# Reading a minibinder interface on ribonuclease VapC

A tryptophan stands out in this binding site, offering both a broad ring to rest against and a ring nitrogen that can donate a hydrogen bond. It belongs to the target, ribonuclease VapC from Pseudomonadota.

Target sequence: MKYLLDTCLLSELVKTSPEPAVLGWMAARKESELFVSAMTIAELHRGVARLPASRRRSSLSVWLEQLEAGFEERVLPFTCDTAHVWANMCAQAESEGKPMAAFDSIIAATALAHGLCLVTRNVRDFAQAPVEVLNPWPGQLP

Starting minibinder, 87 residues: LLEELEAEFDRLAERAQRLARAIDPRPTNFPNIIIDTFLHNARRDLAGLAEPKDDPAFQDNSEEGKIRKLRFRIETLEVLIARFQAQ

The predicted pose of the binder on its target:
């Protein structure tokens, strides 16, 4: 099984008190099984860029560079092929009266186009997307 | 009790890092990213340098609060060690 990791999973790694089940799930994966969207990388960079200048901001910037280096070619771009998948998926969701948030639709289309299981805490945000979704967090949220 | 838990944390941290490095020594390999990030943040928080934004139980810097934090982090290290050993 190959996985597309969403922002909340990667953000868990940098938390002061990360959920052990999530860290354990990631620790059990082979690196070749893990993918990330370039749009998720963009969202993480935007989050760091919004922070005031500080040692924490600088530390998070270094961390994010290391994370990107670990993925290498497994950072997936939004291509024309992905765009066709995205358009069809979004049109279907809209016809059912359940349009997706724009950013979530890009992530879901990336997972769909590459046959990846989407790993997220926010399973309901992807309920209308035709993708397999995995939530590695324990059964209830804090 | 606090000193015993601190010593246990340090022993488990060293073991987890050795296991992660044995999988692949590259600092960009995910086992190393996971354990090194966890230890960096855990040590900052135990030293009182992290901002308390999470669970209210983790904002308690009394001796009892520090004991609870260490037990939680020891549990996390045990999970990581088990996963690294399975590889």
């Amino acid at each position: 099984m190959k996985y597309l990791l969403d922002t909340c999973l990667l953000s868990e790694l940098v938390k002061t008190s990360p959920e052990p089940a999530v860290l354990g799930w990631m620790a059990a994966r082979k690196e070749s099984e893990l993918f990330v969207s370039a749009m998720t990388i963009a969202e993480l960079h935007r989050g760091v860029a919004r922070l005031p200048a500080s040692r924490r901001r600088s530390s998070l910037s270094v961390w994010l560079e290391q994370l990107e280096a670990g993925f290498e070619e497994r950072v997936l771009p939004f291509t024309c092929d992905t765009a066709h998948v995205w358009a069809n998926m979004c049109a279907q969701a809209e016809s059912e009266g359940k349009p997706m948030a724009a950013f979530d639709s890009i992530i879901a289309a990336t997972a769909l186009a590459h046959g990846l299981c989407l790993v997220t805490r926010n399973v309901r945000d992807f309920a209308q997307a035709p993708v397999e979704v995995l939530n590695p967090w324990p059964g209830q949220l804090p | 009790l606090l000193e015993e838990l601190e010593a246990e944390f340090d022993r488990l941290a060293e073991r987890a890092q050795r296991l992660a490095r044995a999988i692949d020594p590259r600092p960009t390999n995910f086992p190393n990213i996971i354990i090194d990030t966890f230890l960096h943040n855990a040590r900052r928080d135990l030293a009182g340098l992290a901002e308390p934004k999470d669970d209210p139980a983790f904002q308690d810097n009394s001796e009892e609060g520090k004991i609870r934090k260490l037990r939680f982090r020891i549990e996390t290290l045990e999970v990581l060690i088990a996963r690294f050993q399975a590889q």

Every structure and binding outcome described here is computed, not measured.

The binder presents its second and third helices and nearby loops. On helix 2, Thr37 hydrogen bonds to that tryptophan, target Trp63, while helix 3 lies along the target from Ser17 to Ala27. Each step mutates the binder and is compared with the working design, the best variant up to that point.

## Helix 3 and the flanking loops

Step 1, Phe58Tyr, performs about the same as the starting design in silico. The loop phenylalanine rests against target Ser17, whereas tyrosine finds no lasting partner. That contact appears to matter little, and Phe58 stays.

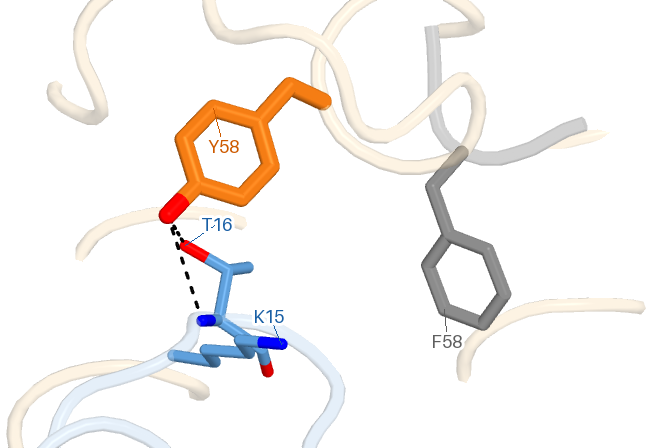
Phe58Tyr, with the old binder laid onto the new pose, shows the old side chain in gray, the new in orange, and target Lys15 and Thr16 in blue. Each close-up shows one of several predicted models, with close polar atoms joined by dashes; the description keeps to bonds found in a majority of the models.

In step 2, Leu80Phe underperforms by a wide margin in silico. Leucine on helix 3 sits against target Leu23, and phenylalanine keeps that contact while adding target Ala27. Elsewhere, binder Phe30 trades target Glu31 for Leu13. The rigid ring may shift how the helices sit, so touching more need not mean fitting better. Leu80 is kept.

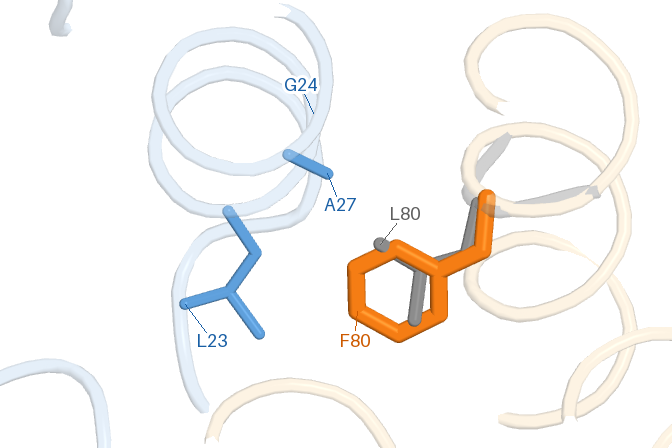
Leu80Phe beside target Leu23, Gly24 and Ala27.

Step 3 introduces Asp24Asn, which outperforms the working design in silico. The loop aspartate has no steady partner, but asparagine hydrogen bonds to target Glu31. An amide of similar size can donate to a carboxylate that aspartate would repel, which probably explains the gain. Asn24 is carried forward.

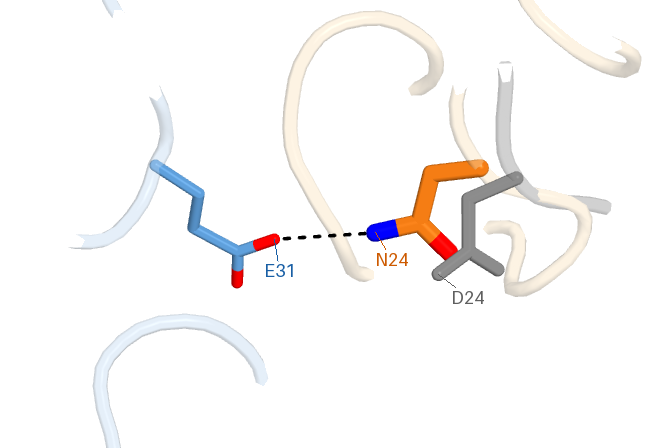
Asp24Asn beside target Glu31.

With Leu80Tyr, step 4 underperforms heavily in silico. Leucine contacts target Leu23, but the tyrosine variant cannot be placed reliably, so its contacts are unknown. Together with step 2, this suggests that an aromatic ring is too bulky here. Leucine remains.

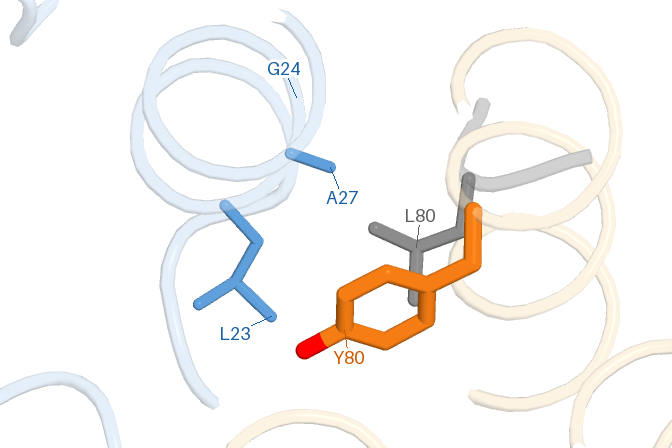
Leu80Tyr with target Leu23, Gly24 and Ala27.

Thr76Phe, in step 5, also underperforms greatly in silico and is set aside. The compact threonine on helix 3 lies against target Pro20, and phenylalanine yields no trustworthy arrangement of the complex. The helix probably passes too close to the proline to admit a large ring.

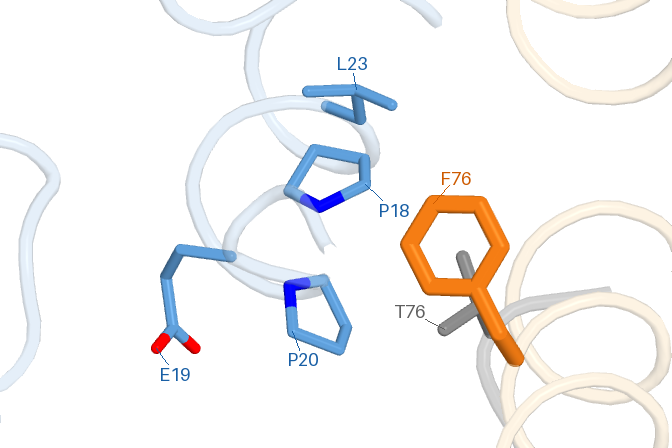
Thr76Phe with target Pro18, Glu19, Pro20 and Leu23.

Step 6, Arg73Tyr, comes out level in silico. Arginine on helix 3 hydrogen bonds to the backbone of target Thr16, a residue that tyrosine only grazes. The bond seems dispensable, but the mutation is not adopted at this step.

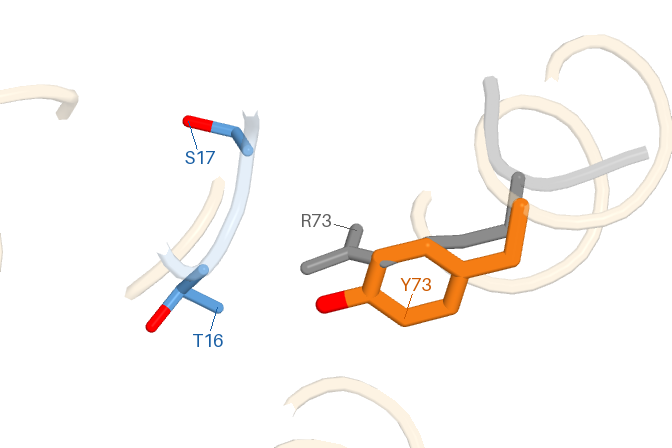
Arg73Tyr near target Thr16 and Ser17.

## Along helix 2

In step 7, Phe38Val underperforms in silico. Phenylalanine reaches target Pro18, while the shorter valine meets target Leu23 instead, and binder Thr37 picks up target Leu13. Aromatic rings stack well on proline, so losing that pairing may be the cost, along with valine's weaker preference for helices. Phe38 stays.

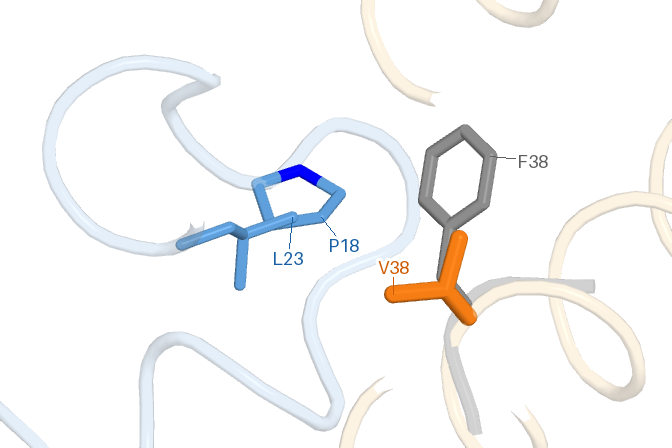
Phe38Val with target Pro18 and Leu23.

Arg44Lys makes no appreciable difference in silico in step 8. Neither side chain holds a steady contact with the target, and the positive charge is conserved, so the interface presumably changes little. The working design keeps arginine.

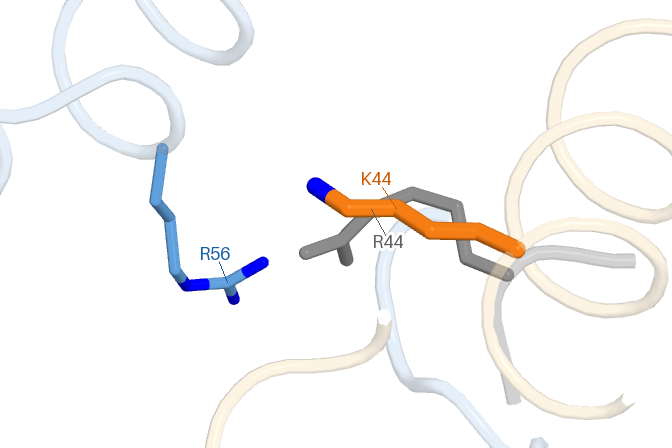
Arg44Lys shown with target Arg56.

Step 9, Phe30Gly, underperforms severely in silico. Phenylalanine nestles among target Met26, Glu31, Leu34 and Phe71, a mostly hydrophobic pocket, and with glycine the binder has no dependable placement. Removing the side chain likely empties the pocket and may also loosen the helix. Phe30 is retained.

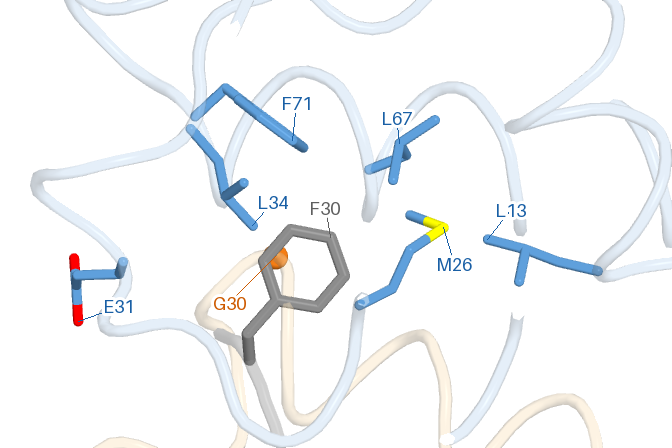
Phe30Gly among target Leu13, Met26, Glu31, Leu34, Leu67 and Phe71.

## Around target Ala27 and Glu31

At step 10, Gln87Ile underperforms in silico and is dropped. The binder's terminal glutamine hydrogen bonds to the backbone of target Ala27, whereas isoleucine merely brushes target Ala27 and Arg29. An exposed backbone group probably favors a polar partner, which a hydrocarbon side chain cannot supply.

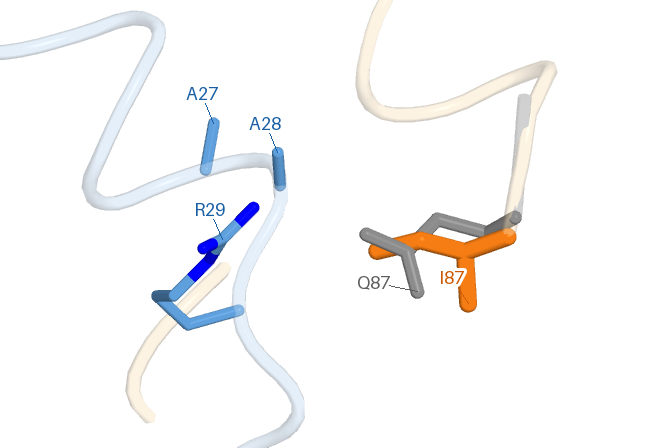
Gln87Ile near target Ala27, Ala28 and Arg29.

Asn29Ser, in step 11, outperforms the working design in silico. The loop asparagine both lies against target Glu31 and hydrogen bonds to it, while serine hardly reaches it. However, binder Phe30 now bonds to Glu31 through its backbone and contacts target Leu13. Binder Gln87 also gains a bond to the backbone of target Arg29, although binder Phe58 leaves target Ser17. The smaller side chain may let its neighbors settle more snugly. Ser29 joins Asn24 in the working design.

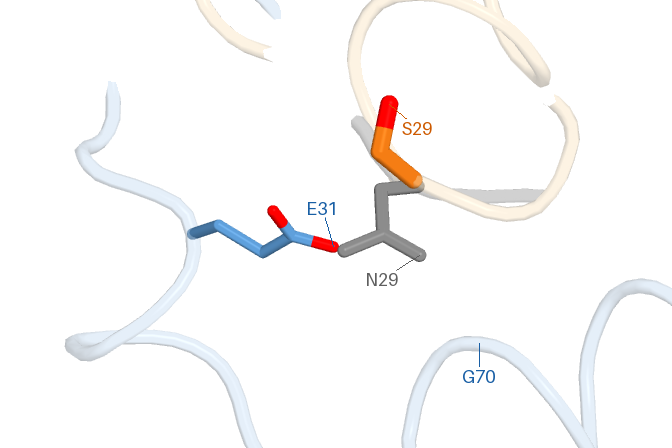
Asn29Ser with target Glu31 and Gly70.

## Across the binding face

Step 12 combines Thr28Arg/Phe38Tyr/Phe84Ala and underperforms by a large margin in silico. The loop threonine rests on target Gln66, while arginine only skims target Gln66, Ala69 and Gly70. Tyrosine preserves the contacts that Phe38 now has with target Pro18 and Leu23. On helix 3, alanine gives up most of Phe84's contact with target Ala27.

Binder Ile34 and Arg83 lose Ala27 as well, binder Arg26 loses a salt bridge to target Glu72, and Arg83 comes near the like charge of target Arg29. Binder Val79 gains contact with target Pro20. Looser packing around Ala27 is a plausible cause, but no single mutation can be blamed, and none is kept.

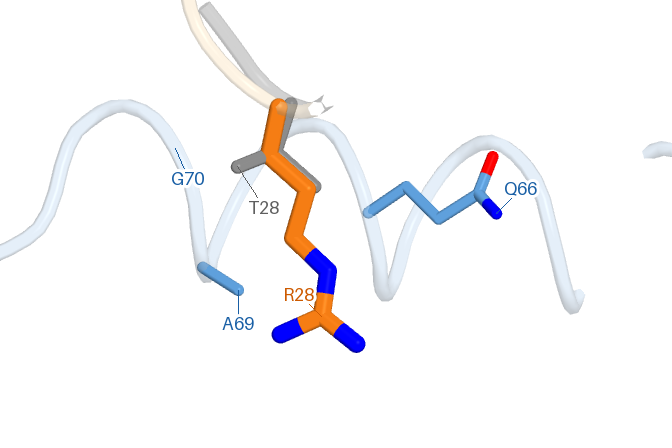
Thr28Arg with target Gln66, Ala69 and Gly70.

Step 13 repeats Arg73Tyr, now alongside Ser29, and roughly matches the working design in silico. Arginine's hydrogen bonds to target Ser17 and the Thr16 backbone give way to a faint touch on Thr16. New contacts may compensate, as binder Glu51 meets target Arg56 and binder Phe58 returns to Ser17. The working design is unchanged.

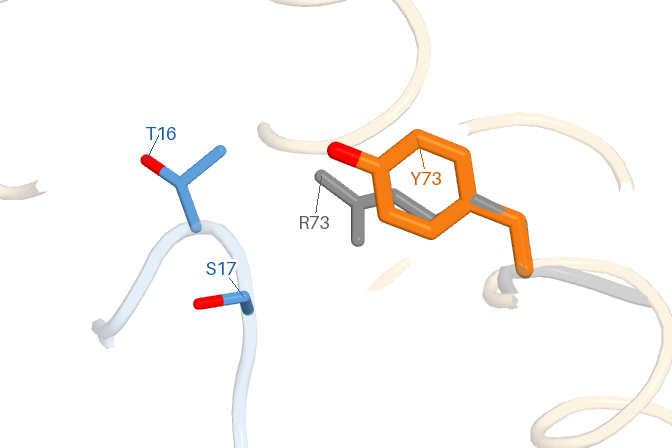
Arg73Tyr beside target Thr16 and Ser17.

In step 14, Asn24Tyr/Thr28Leu/Leu80Ile underperforms sharply in silico. Tyrosine forfeits Asn24's hydrogen bond to target Glu31 and only glances off target Arg29, Lys30 and Glu31. Binder Leu28 and Ile80 keep the existing contacts with target Gln66 and Leu23, respectively.

Binder Phe30 gains target Leu5 and Leu10, but binder Ile34 loses target Ala27, binder Gln87 loses its bond to target Arg29, and binder Arg26 approaches the positive charge of target Arg74. A cost from losing the Glu31 bond would fit step 3, though the three effects cannot be separated. The set is discarded.

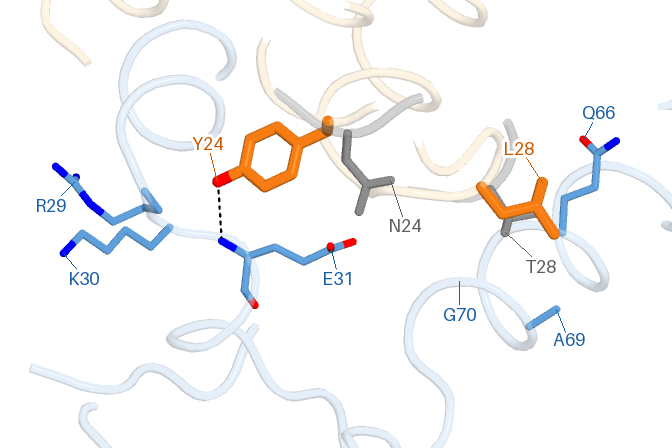
Thr28Leu and Asn24Tyr with target Arg29, Lys30, Glu31, Gln66, Ala69 and Gly70.

Step 15 combines Asp45Ala/Arg73Tyr/Arg83Ala and outperforms the working design in silico. On helix 2, alanine retains little of Asp45's contact with target Thr16. Tyr73 keeps arginine's hydrogen bond to the Thr16 backbone but not the one to target Ser17. Ala83 covers target Gly24, Ala27 and Ala28, as arginine does.

In the binder's loop, Glu51 gains contact with target Arg56, Asp55 bonds to target Ser17, and Phe58 settles on target Thr16. Shortening residue 45 may make room for this loop, and removing the charge at 83 may help near target Arg29. Arg73Tyr alone is neutral, so the gain seems to need at least one alanine, but neither is tested alone. All three mutations are carried forward.

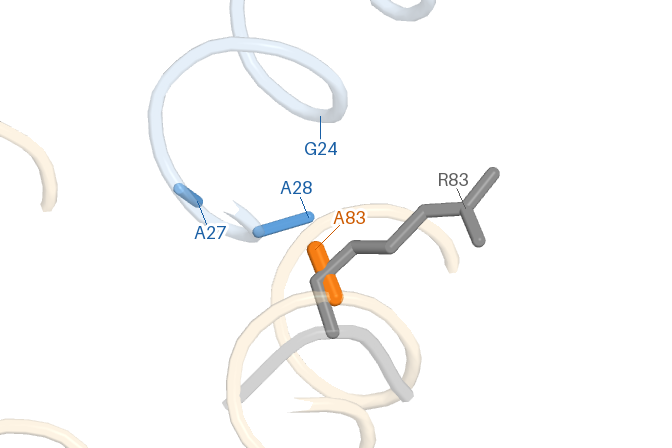
Arg83Ala with target Gly24, Ala27 and Ala28.

## The target edge from Trp63 to Glu72

Ile33Thr, in step 16, is on a par with the working design in silico. Isoleucine on helix 2 leans on target Trp63 and Leu67, which the smaller, more polar threonine scarcely meets. The contacts do not explain why this loss is tolerated. Ile33 stays.

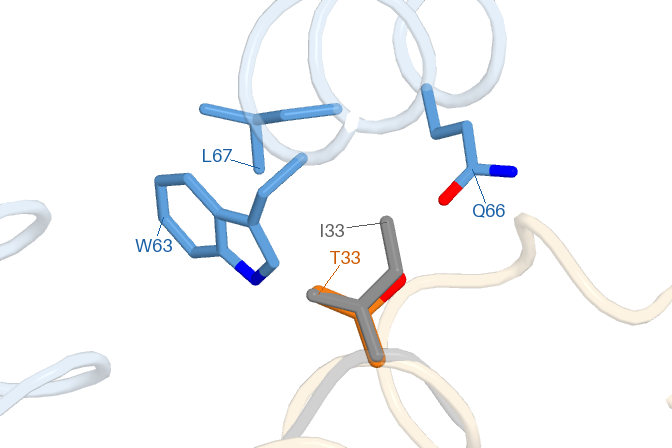
Ile33Thr beside target Trp63, Gln66 and Leu67.

Step 17, Arg26Asp/Asp36Asn/Lys53Gly, leaves performance essentially unchanged in silico. The loop arginine hydrogen bonds to the backbone of target Ala69 and forms a salt bridge with target Glu72, and aspartate does neither. Binder positions 36, on helix 2, and 53, in a loop, have no steady target contact before or after. None of the mutations is adopted.

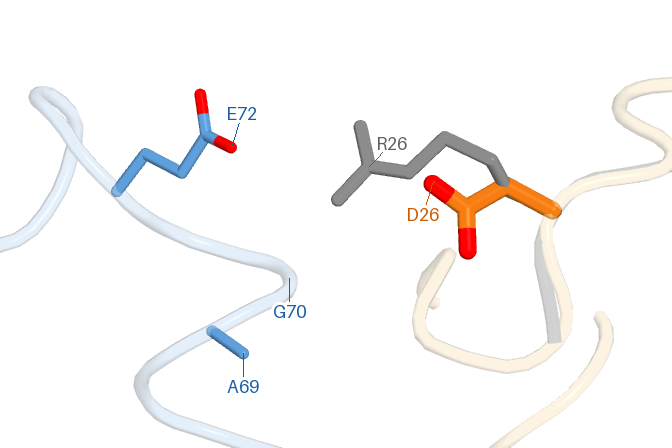
Arg26Asp with target Ala69, Gly70 and Glu72.

In step 18, Arg26Ala neither outperforms nor underperforms in silico. Alanine removes the same bonds to target Ala69 and Glu72, with no other mutation to mask a cost. They apparently add little, perhaps because water competes well for charged groups at the edge of an interface. Arg26 remains.

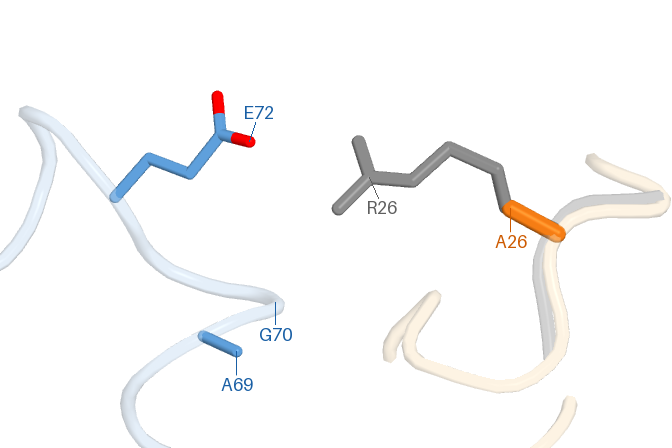
Arg26Ala with target Ala69, Gly70 and Glu72.

## The interface as a whole

The best design overall comes from step 15 and carries Asp24Asn/Asn29Ser/Asp45Ala/Arg73Tyr/Arg83Ala. It far outperforms the starting design in silico.

Final sequence: LLEELEAEFDRLAERAQRLARAINPRPTSFPNIIIDTFLHNARRALAGLAEPKDDPAFQDNSEEGKIRKLRFYIETLEVLIAAFQAQ

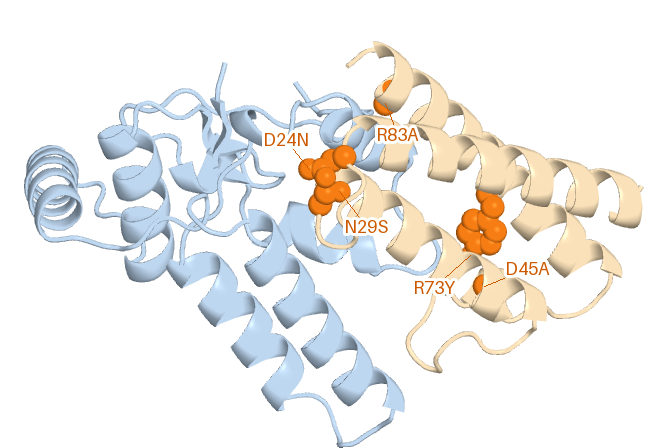
The whole final complex, with the target in pale blue, the binder in pale orange and the side chains that differ from the start as orange spheres.

The predictions favor a binder anchored by a large hydrophobic side chain at position 30, where phenylalanine fills the pocket lined by target Leu13, Met26, Leu34, Leu67 and Phe71. They prefer phenylalanine to valine at binder position 38, against target Pro18. On helix 3, they favor compact Thr76 against target Pro20 and aliphatic Leu80 against target Leu23. Binder Ile34, Thr37, Asn41 and Phe72 also contact the target in both the starting and final designs, although no step tests them.

Around target Glu31, the predictions favor a neutral hydrogen bond donor at binder position 24 and a small serine at 29. Glutamine at 87 suits the nearby target backbone. Alanines at binder positions 45 and 83 are favored as a set with Tyr73, while positions 26, 33, 44 and 58 tolerate the substitutions tried.

For predicted binding, the changes to avoid are aromatic rings at binder positions 76 and 80, glycine at 30, valine at 38, a negative charge at 24, and a hydrophobic replacement for the terminal glutamine.